The target is a histidine kinase from Flavobacteriaceae.

Target sequence: MITENIQTVQDLKNIHFTTLEWKSSLEFISDEAQFINQLLNSYVFEPNTPNLFERLQEFKEELSVLENDLIILHEHIRSQENKLGGMLECDTISCDEVYLKSIQLLEDEIITFDKKFKSLKSRVFRYAGSILKNKKK

Starting binder sequence: SDEEEEELLELIYIFRKRLEKYEEYMKRKGSKDDDDEFREFKKMLEELIEDFIELFEEEREEEEEKEE

Backbone model:
């Protein structure tokens, strides 16, 4: 028995755990996107000026783009899960390197997406607070 | 109006459920309680909930005054 085989199996288990964490995070974000959509369509956010109407439409468009990005990320995760099975049968170092590189690229995509979504969420929450304070006046 | 009050109550409920989801998610990630971004979003959501409650209370007071 070669200890290198045991370490490789452990590395694949770590990658599997990471992809499960990514799926959990994206599911949380998916639920949050639905909540933001409900908020943007509520009567509380009905704009009373053309500038507020344009701001609302910009938020809805940004959310739509991010929802499409979310679909793409799920596809990429599924692709990496399928490749994980192939890694268990691959004996070459180059096979491991290609898979590890693709995992790093997917991580970068997820990090970039997360930053965009958090930026949209922050702006929507601040906009909501601004509208609510104006209604109280 | 009764319709506006019902929508406000529903929004308050939805916001409270979202706050619970934030707390649940933070607990599952372990010791990420010091994650500044989640803490900031939780605070924003709490402020929105307070704003909705105040708006609801103002609408009830206005309706009571009109009925007198």
């Amino acid at each position: 028995m070669i200890t290198e085989n045991i370490q490789t199996v452990q590395d694949l288990k770590n990658i599997h755990f990471t992809t499960l964490e990514w799926k959990s995070s994206l599911e949380f974000i998916s639920d949050e996107a639905q909540f933001i959509n409900q908020l943007l369509n509520s009567y509380v956010f009905e704009p009373n000026t053309p500038n507020l109407f344009e701001r609302l439409q910009e938020f809805k468009e940004e959310l739509s783009v991010l929802e499409n990005d979310l679909i793409i990320l799920h596809e990429h995760i599924r692709s990496q899960e399928n490749k994980l099975g192939g890694m268990l049968e691959c004996d070459t170092i180059s096979c491991d390197e290609v898979y590890l590189k693709s995992i790093q690229l997917l991580e970068d995509e997820i990090i970039t997406f997360d930053k965009k979504f958090k930026s949209l969420k922050s702006r929507v929450f601040r906009y909501a607070g601004s509208i609510l304070k104006n209604k109280k006046k | 109006s009764d319709e506006e009050e019902e929508e406000l109550l529903e929004l308050i409920y939805i916001f409270r459920k979202r706050l619970e989801k934030y707390e649940e998610y933070m607990k599952r990630k372990g010791s990420k309680d010091d994650d500044d971004e989640f803490r900031e979003f939780k605070k924003m959501l709490e402020e929105l909930i307070e704003d909705f409650i105040e708006l609801f209370e103002e609408e009830r007071e206005e309706e009571e005054e009109k009925e007198e």

All structures and binding effects described here are predicted by computation, and none is measured.

## Candidate 1

Consider the binder changes p.Glu7Ser and p.Glu54Asp, which together tend to leave predicted binding alone. In the binder's first helix, Ser7 still touches target Tyr43 but lacks the glutamate's hydrogen bond to its backbone. In the second helix, Asp54 keeps the salt bridge to target Lys136. Shorter side chains appear tolerated at both positions, and the starting design remains the parent sequence.

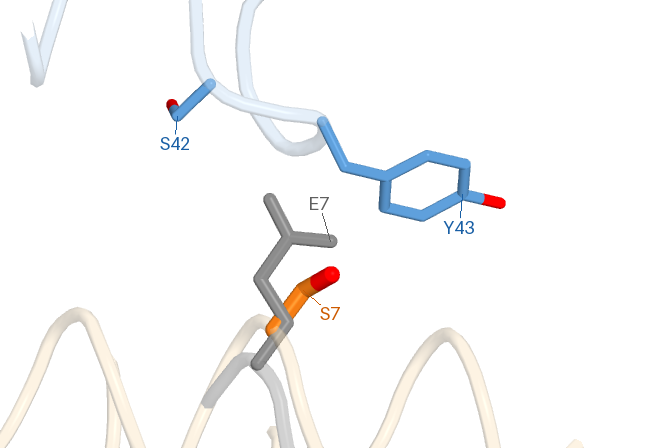
The p.Glu7Ser change, with the old side chain in gray, the new one in orange, and target Ser42 and Tyr43 in blue. Each close-up shows one of several predicted models, with close polar atoms joined by dashes; the description keeps to bonds found in a majority of the models.

## Candidate 2

It would seem that p.Glu37Gln, p.Phe41Met, p.Leu48Met and p.Glu58Lys leave predicted affinity about where it was. Gln37 replaces a salt bridge to target Lys118 with a hydrogen bond and removes a like-charge pairing with target Asp114. Met41 keeps target Lys121 and Phe125 but loses Lys118 and Ser122, while Met48 trades target Phe125 for Leu132. Lys58 hydrogen-bonds to the target backbone at Lys136 and Lys137. Gains and losses may cancel, and none of the changes is kept.

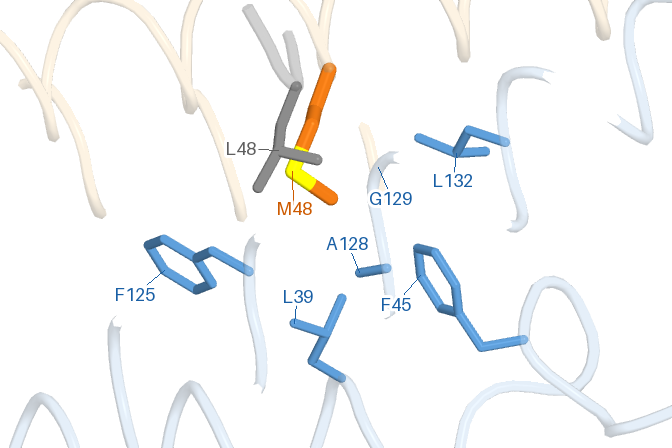
The p.Leu48Met change beside target Phe125, Ala128 and Leu132.

## Candidate 3

The pair p.Glu7Thr and p.Arg28Asn probably makes no difference to modelled binding. Like serine, Thr7 stays against target Tyr43 without the backbone hydrogen bond, again suggesting that this bond is dispensable. Binder position 28 lies in a loop and has no lasting target contact with either side chain. The parent sequence stands.

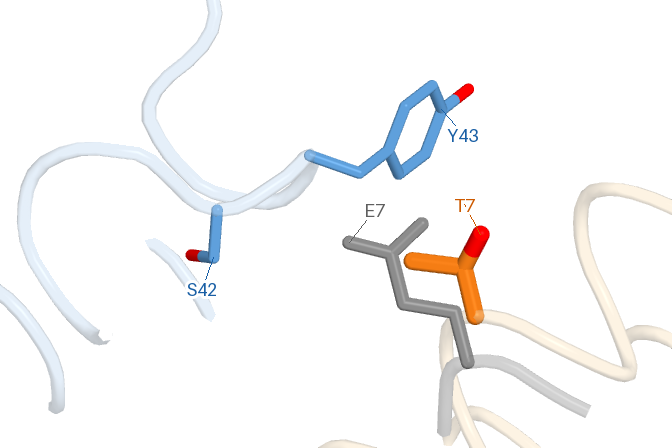
The p.Glu7Thr change beside target Ser42 and Tyr43.

## Candidate 4

Consider p.Lys21Glu and p.Tyr22Glu, which together worsen predicted binding sharply. In the parent sequence, Lys21 only grazes target Phe28, whereas Tyr22 rests against target Phe28 and Glu32 and hydrogen-bonds to Glu32 and Lys121. The candidate cannot be placed reliably on the target. Losing the ring and adding negative charge near target Asp31 and Glu32 are plausible causes. Both changes are dropped.

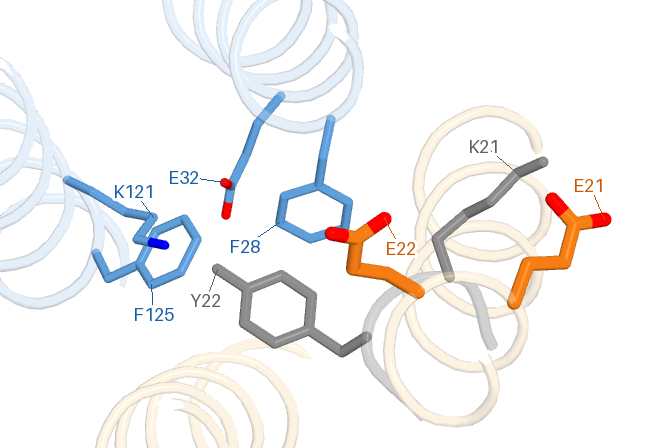
The p.Tyr22Glu and p.Lys21Glu changes, overlaid on the parent's pose, with target Phe28, Glu32, Lys121 and Phe125.

## Candidate 5

It would seem that p.Met44Glu and p.Glu50Arg leave computed affinity far lower. Binder Met44 lies against target Ser122, Phe125 and Arg126, while Glu50 has no stable partner. No dependable bound structure emerges, but the likelier cause is the cost of burying a carboxylate where methionine covers an aromatic ring. The parent sequence is retained.

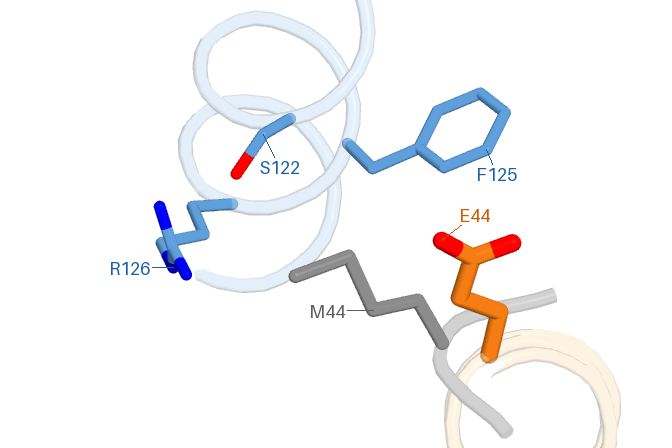
The p.Met44Glu change, overlaid on the parent's pose, with target Ser122, Phe125 and Arg126.

## Candidate 6

Combining p.Leu11Arg, p.Tyr22Asp, p.Asp51Thr and p.Leu55Pro probably impairs binding, and the predicted loss is large. The changes remove binder Tyr22, the leucines touching target Ser42 and Lys135, and the charge that pairs with target Lys133 and Lys136. Proline may also distort the second helix. With the binding geometry unresolved, these effects cannot be separated, and the set is discarded.

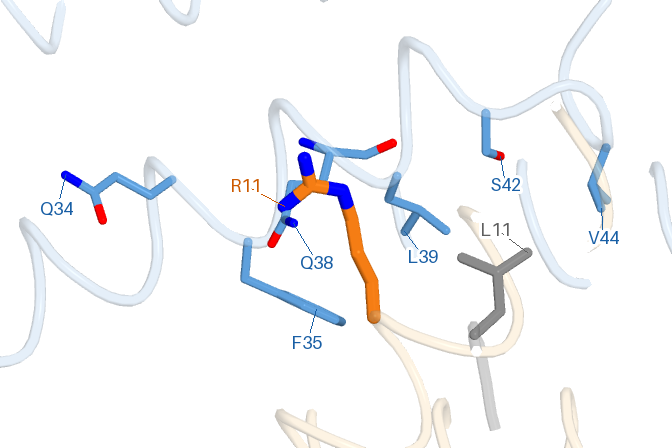
The p.Leu11Arg change, overlaid on the parent's pose, with target Phe35, Gln38, Leu39 and Ser42.

## Candidate 7

Consider p.Ile14Met, p.Tyr22Gln, p.Glu50Trp and p.Asp51Trp, which as a group greatly weaken modelled binding. The new contacts are too uncertain to describe. In the parent sequence, Ile14 meets target Phe35, and Asp51 sits by target Leu132, Lys133 and Lys136. Adjacent tryptophans may fit poorly there, although losing binder Tyr22 could be enough by itself. Nothing is carried forward.

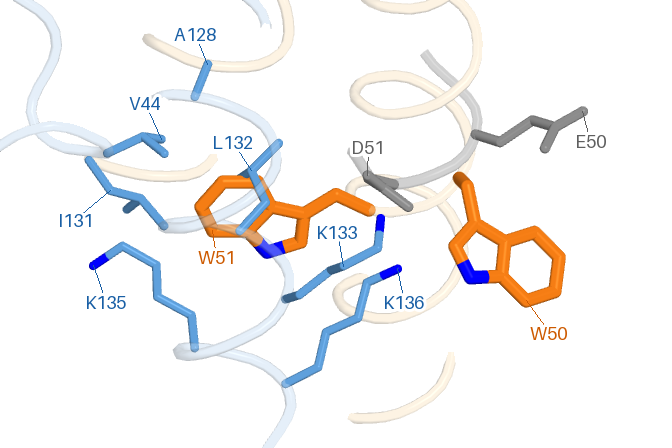
The p.Asp51Trp and p.Glu50Trp changes, overlaid on the parent's pose, with target Leu132, Lys133 and Lys136.

## Candidate 8

It would seem that p.Leu8Glu, p.Leu11Phe, p.Glu40Asp and p.Leu55Ile leave expected affinity much lower. The original leucines contact target Tyr43, Ser42 and Lys135, respectively, and Glu40 forms a salt bridge with target Arg126. The candidate has no trustworthy placement. A charge at binder position 8, crowding at 11 or shorter reach at 40 could each contribute. The parent sequence stays.

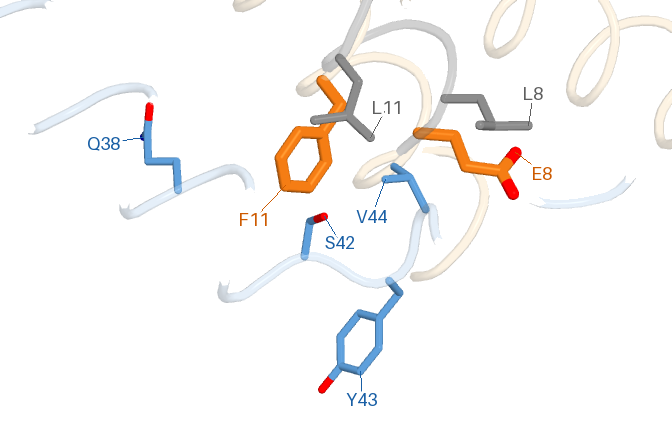
The p.Leu11Phe and p.Leu8Glu changes beside target Gln38, Ser42, Tyr43 and Val44.

## Candidate 9

The set p.Phe15Ala, p.Leu19Ile and p.Glu58Asp probably improves binding, by a large predicted margin. Ala15 keeps contact with target Phe35 but gives up Leu39, which binder Phe52 now reaches in place of target Val44. Binder Arg18 gains a salt bridge to target Glu32. Position 19 makes no steady contact before or after, and Asp58 no longer touches target Lys136. Removing a bulky ring may let the helices settle more favorably, though no change is tested alone. This candidate becomes the parent sequence.

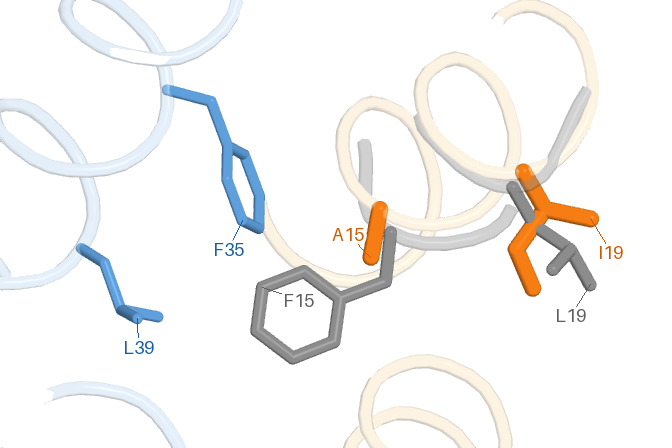
The p.Phe15Ala and p.Leu19Ile changes with target Phe35 and Leu39.

## Candidate 10

Consider p.Lys21Arg and p.Glu47Tyr, which tend to leave computed binding as it is. Where lysine only brushes target Phe28, Arg21 lies against it and forms a salt bridge with target Asp31. Binder position 47 remains without a stable partner. The added contacts bring no evident benefit, and the pair is not adopted.

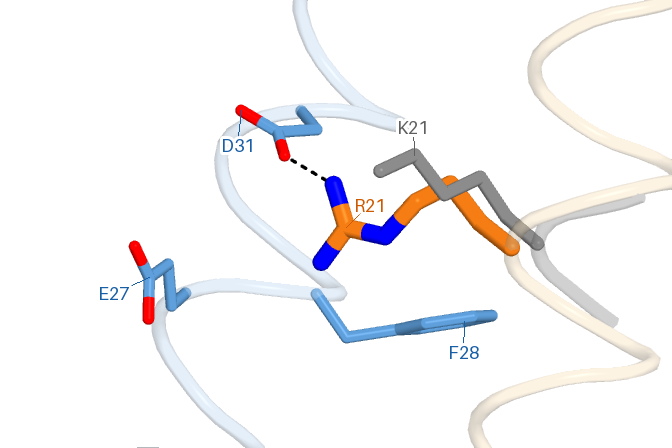
The p.Lys21Arg change beside target Glu27, Phe28 and Asp31.

## Candidate 11

It would seem that p.Arg18Phe and p.Lys21Arg leave predicted affinity higher. Phe18 gives up the salt bridge to target Glu32, but still contacts Asp31, Glu32 and Phe35 and now reaches Phe28. Binder Arg21 again pairs with target Asp31. Because that arginine brings no gain in candidate 10, the benefit plausibly comes from fitting a ring between the target's phenylalanines, perhaps with help from Arg21. Both changes enter the parent sequence.

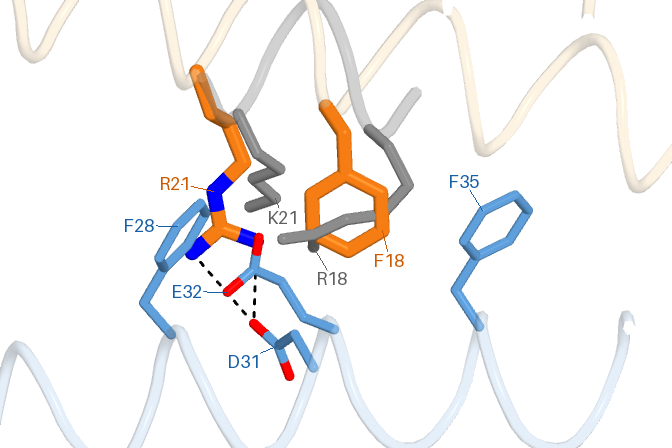
The p.Arg18Phe and p.Lys21Arg changes with target Phe28, Asp31, Glu32 and Phe35.

## Candidate 12

Together, p.Ala15Gln and p.Phe18Met probably impair modelled binding severely. Both parent residues touch target Phe35, and the candidate finds no convincing bound arrangement. Glutamine may bring unwelcome size and polarity to this nonpolar patch, and flexible methionine may substitute poorly for a flat ring. Neither change is kept.

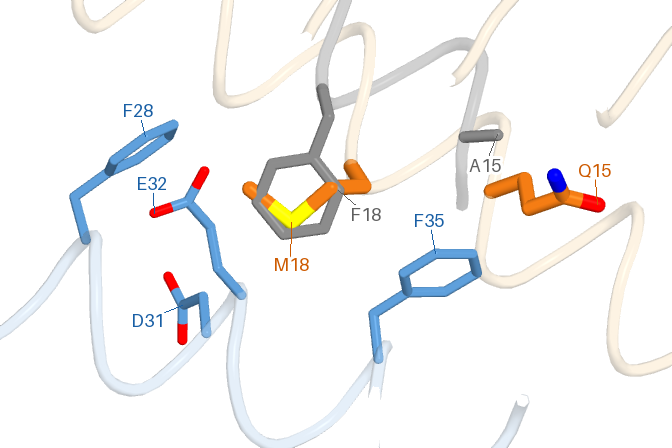
The p.Phe18Met and p.Ala15Gln changes with target Phe28, Asp31, Glu32 and Phe35.

## Candidate 13

Consider p.Tyr25Lys, p.Glu37Asp, p.Glu54Asp and p.Asp58Gln, which tend to improve predicted binding. Lys25 preserves contact with target Phe28, Asp37 preserves the salt bridge to target Lys118, and neither Asp54 nor Gln58 engages the target steadily. Elsewhere, binder Glu40 regains its salt bridge to target Arg126, and Met44 its contact with that residue. This may help, but the contacts at the changed positions do not explain the gain. All four changes are carried forward.

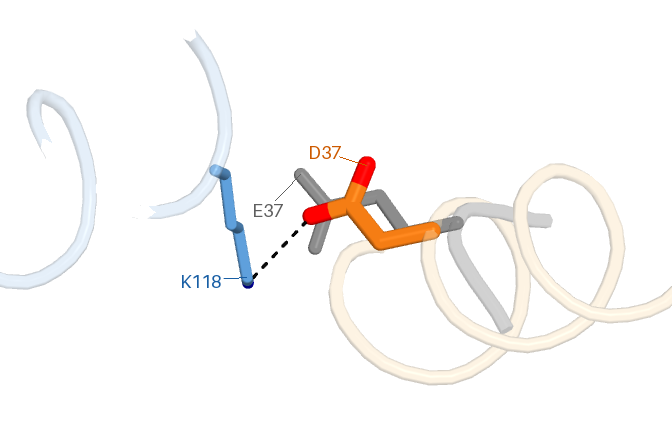
The p.Glu37Asp change beside target Lys118.

## Candidate 14

It would seem that p.Ile14Ala and p.Glu40Trp leave computed affinity far lower. Ala14 still touches target Phe35, but binder Leu11 no longer does. Trp40 exchanges the salt bridge to target Arg126 for contact with Gly129, and binder Asp34 loses its bridge to target Lys118. Thinner nonpolar cover and lost charge pairing may both matter. The parent sequence is unchanged.

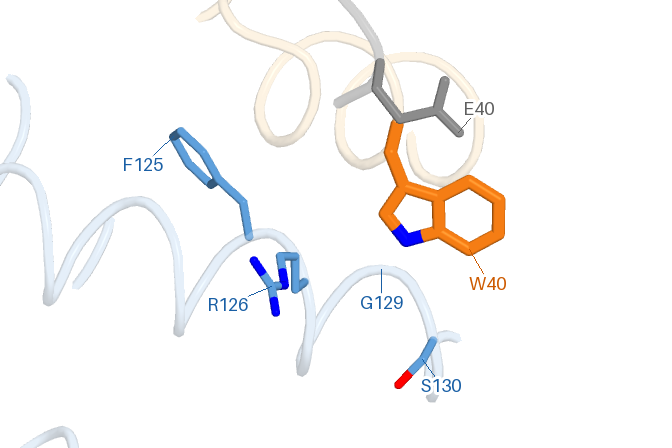
The p.Glu40Trp change, with the parent overlaid on the new pose, beside target Phe125, Arg126 and Gly129.

## Candidate 15

Introducing p.Tyr22His, p.Asp37Tyr, p.Glu40Tyr and p.Asp51Ile probably impairs binding, with a steep predicted decline. His22 retains target Phe28 but loses the hydrogen bonds to Glu32 and Lys121. Tyr37 and Tyr40 hydrogen-bond to target Lys121 and Arg126, respectively, but cannot form the former salt bridges. Ile51, like aspartate, touches target Leu132. Neutral rings may suit the target's basic patch less well than acids do. The set is not adopted.

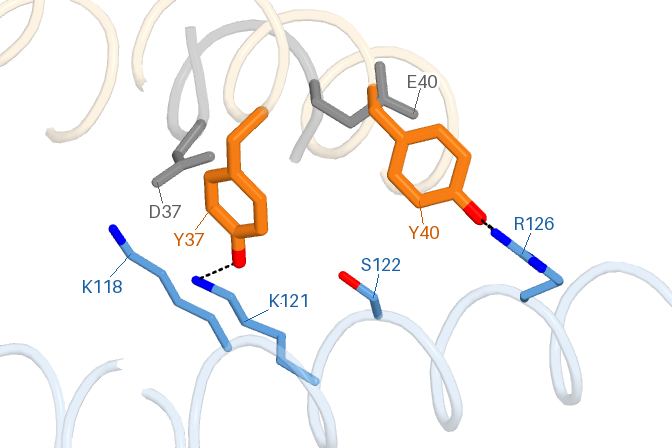
The p.Asp37Tyr and p.Glu40Tyr changes with target Lys118, Lys121, Ser122 and Arg126.

## Candidate 16

Consider p.Leu48Ile and p.Asp51Gly, which tend to leave expected binding alone. Ile48 keeps target Phe125 and Ala128 and adds Leu132, which Gly51 scarcely reaches. The isoleucine may make up for the contact that Asp51 supplies in the parent sequence. Neither change is retained.

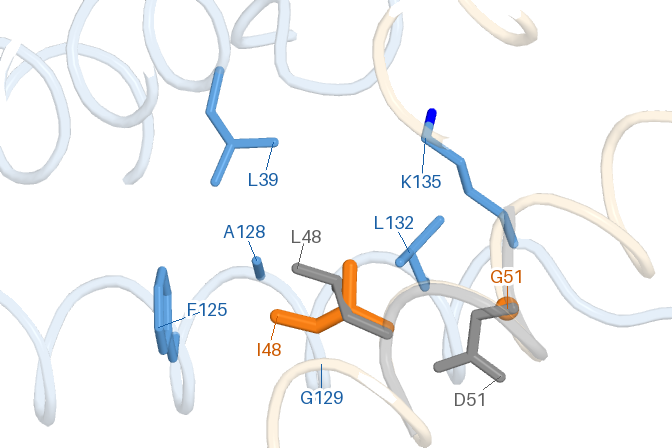
The p.Leu48Ile and p.Asp51Gly changes with target Phe125, Ala128 and Leu132.

## Final design and target preferences

Candidate 13 is the best design overall, with predicted binding far better than that of the start. Relative to the starting sequence, it carries p.Phe15Ala, p.Arg18Phe, p.Leu19Ile, p.Lys21Arg, p.Tyr25Lys, p.Glu37Asp, p.Glu54Asp and p.Glu58Gln.

Final binder sequence: SDEEEEELLELIYIARKFIERYEEKMKRKGSKDDDDDFREFKKMLEELIEDFIDLFEQEREEEEEKEE

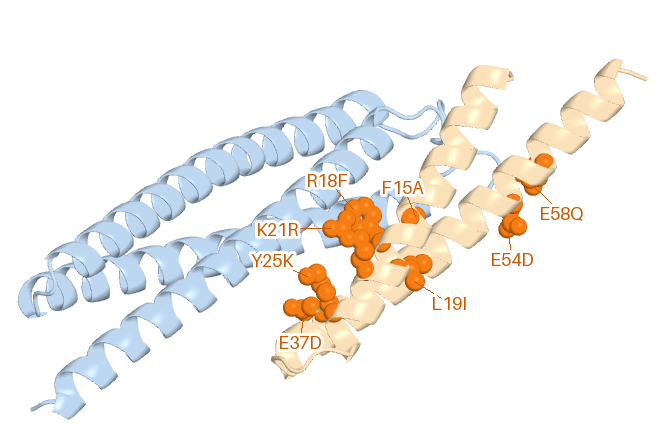
The final complex, with the target in pale blue, the binder in pale orange, and side chains that differ from the start as orange spheres.

Because every candidate combines changes, preferences at single positions are inferences. On the binder's first helix, the predictions favor nonpolar cover for target Phe28, Phe35, Leu39 and Tyr43, supplied by Leu8, Leu11, Ile14 and Phe18, with a small residue at position 15. They also favor binder Tyr22, whose ring meets target Phe28 and whose hydroxyl can bond to Glu32 and Lys121. Binder Arg21 suits target Asp31, though it shows no independent benefit.

On the second helix, the predictions favor hydrophobic side chains at positions 41, 44, 45, 48 and 52, around target Phe125, Ala128 and Leu132. Acids at binder positions 34, 37 and 40 complement target Lys118 and Arg126, although glutamine is tolerated at 37 in one combination. Binder positions 7, 54 and 58 appear permissive, and 51 accepts glycine alongside Ile48. The changes to avoid, judging by the predicted losses, are replacing binder Tyr22 or Glu40, placing charge at positions 8, 11 or 44, trimming Ile14, and putting a bulky side chain at position 15.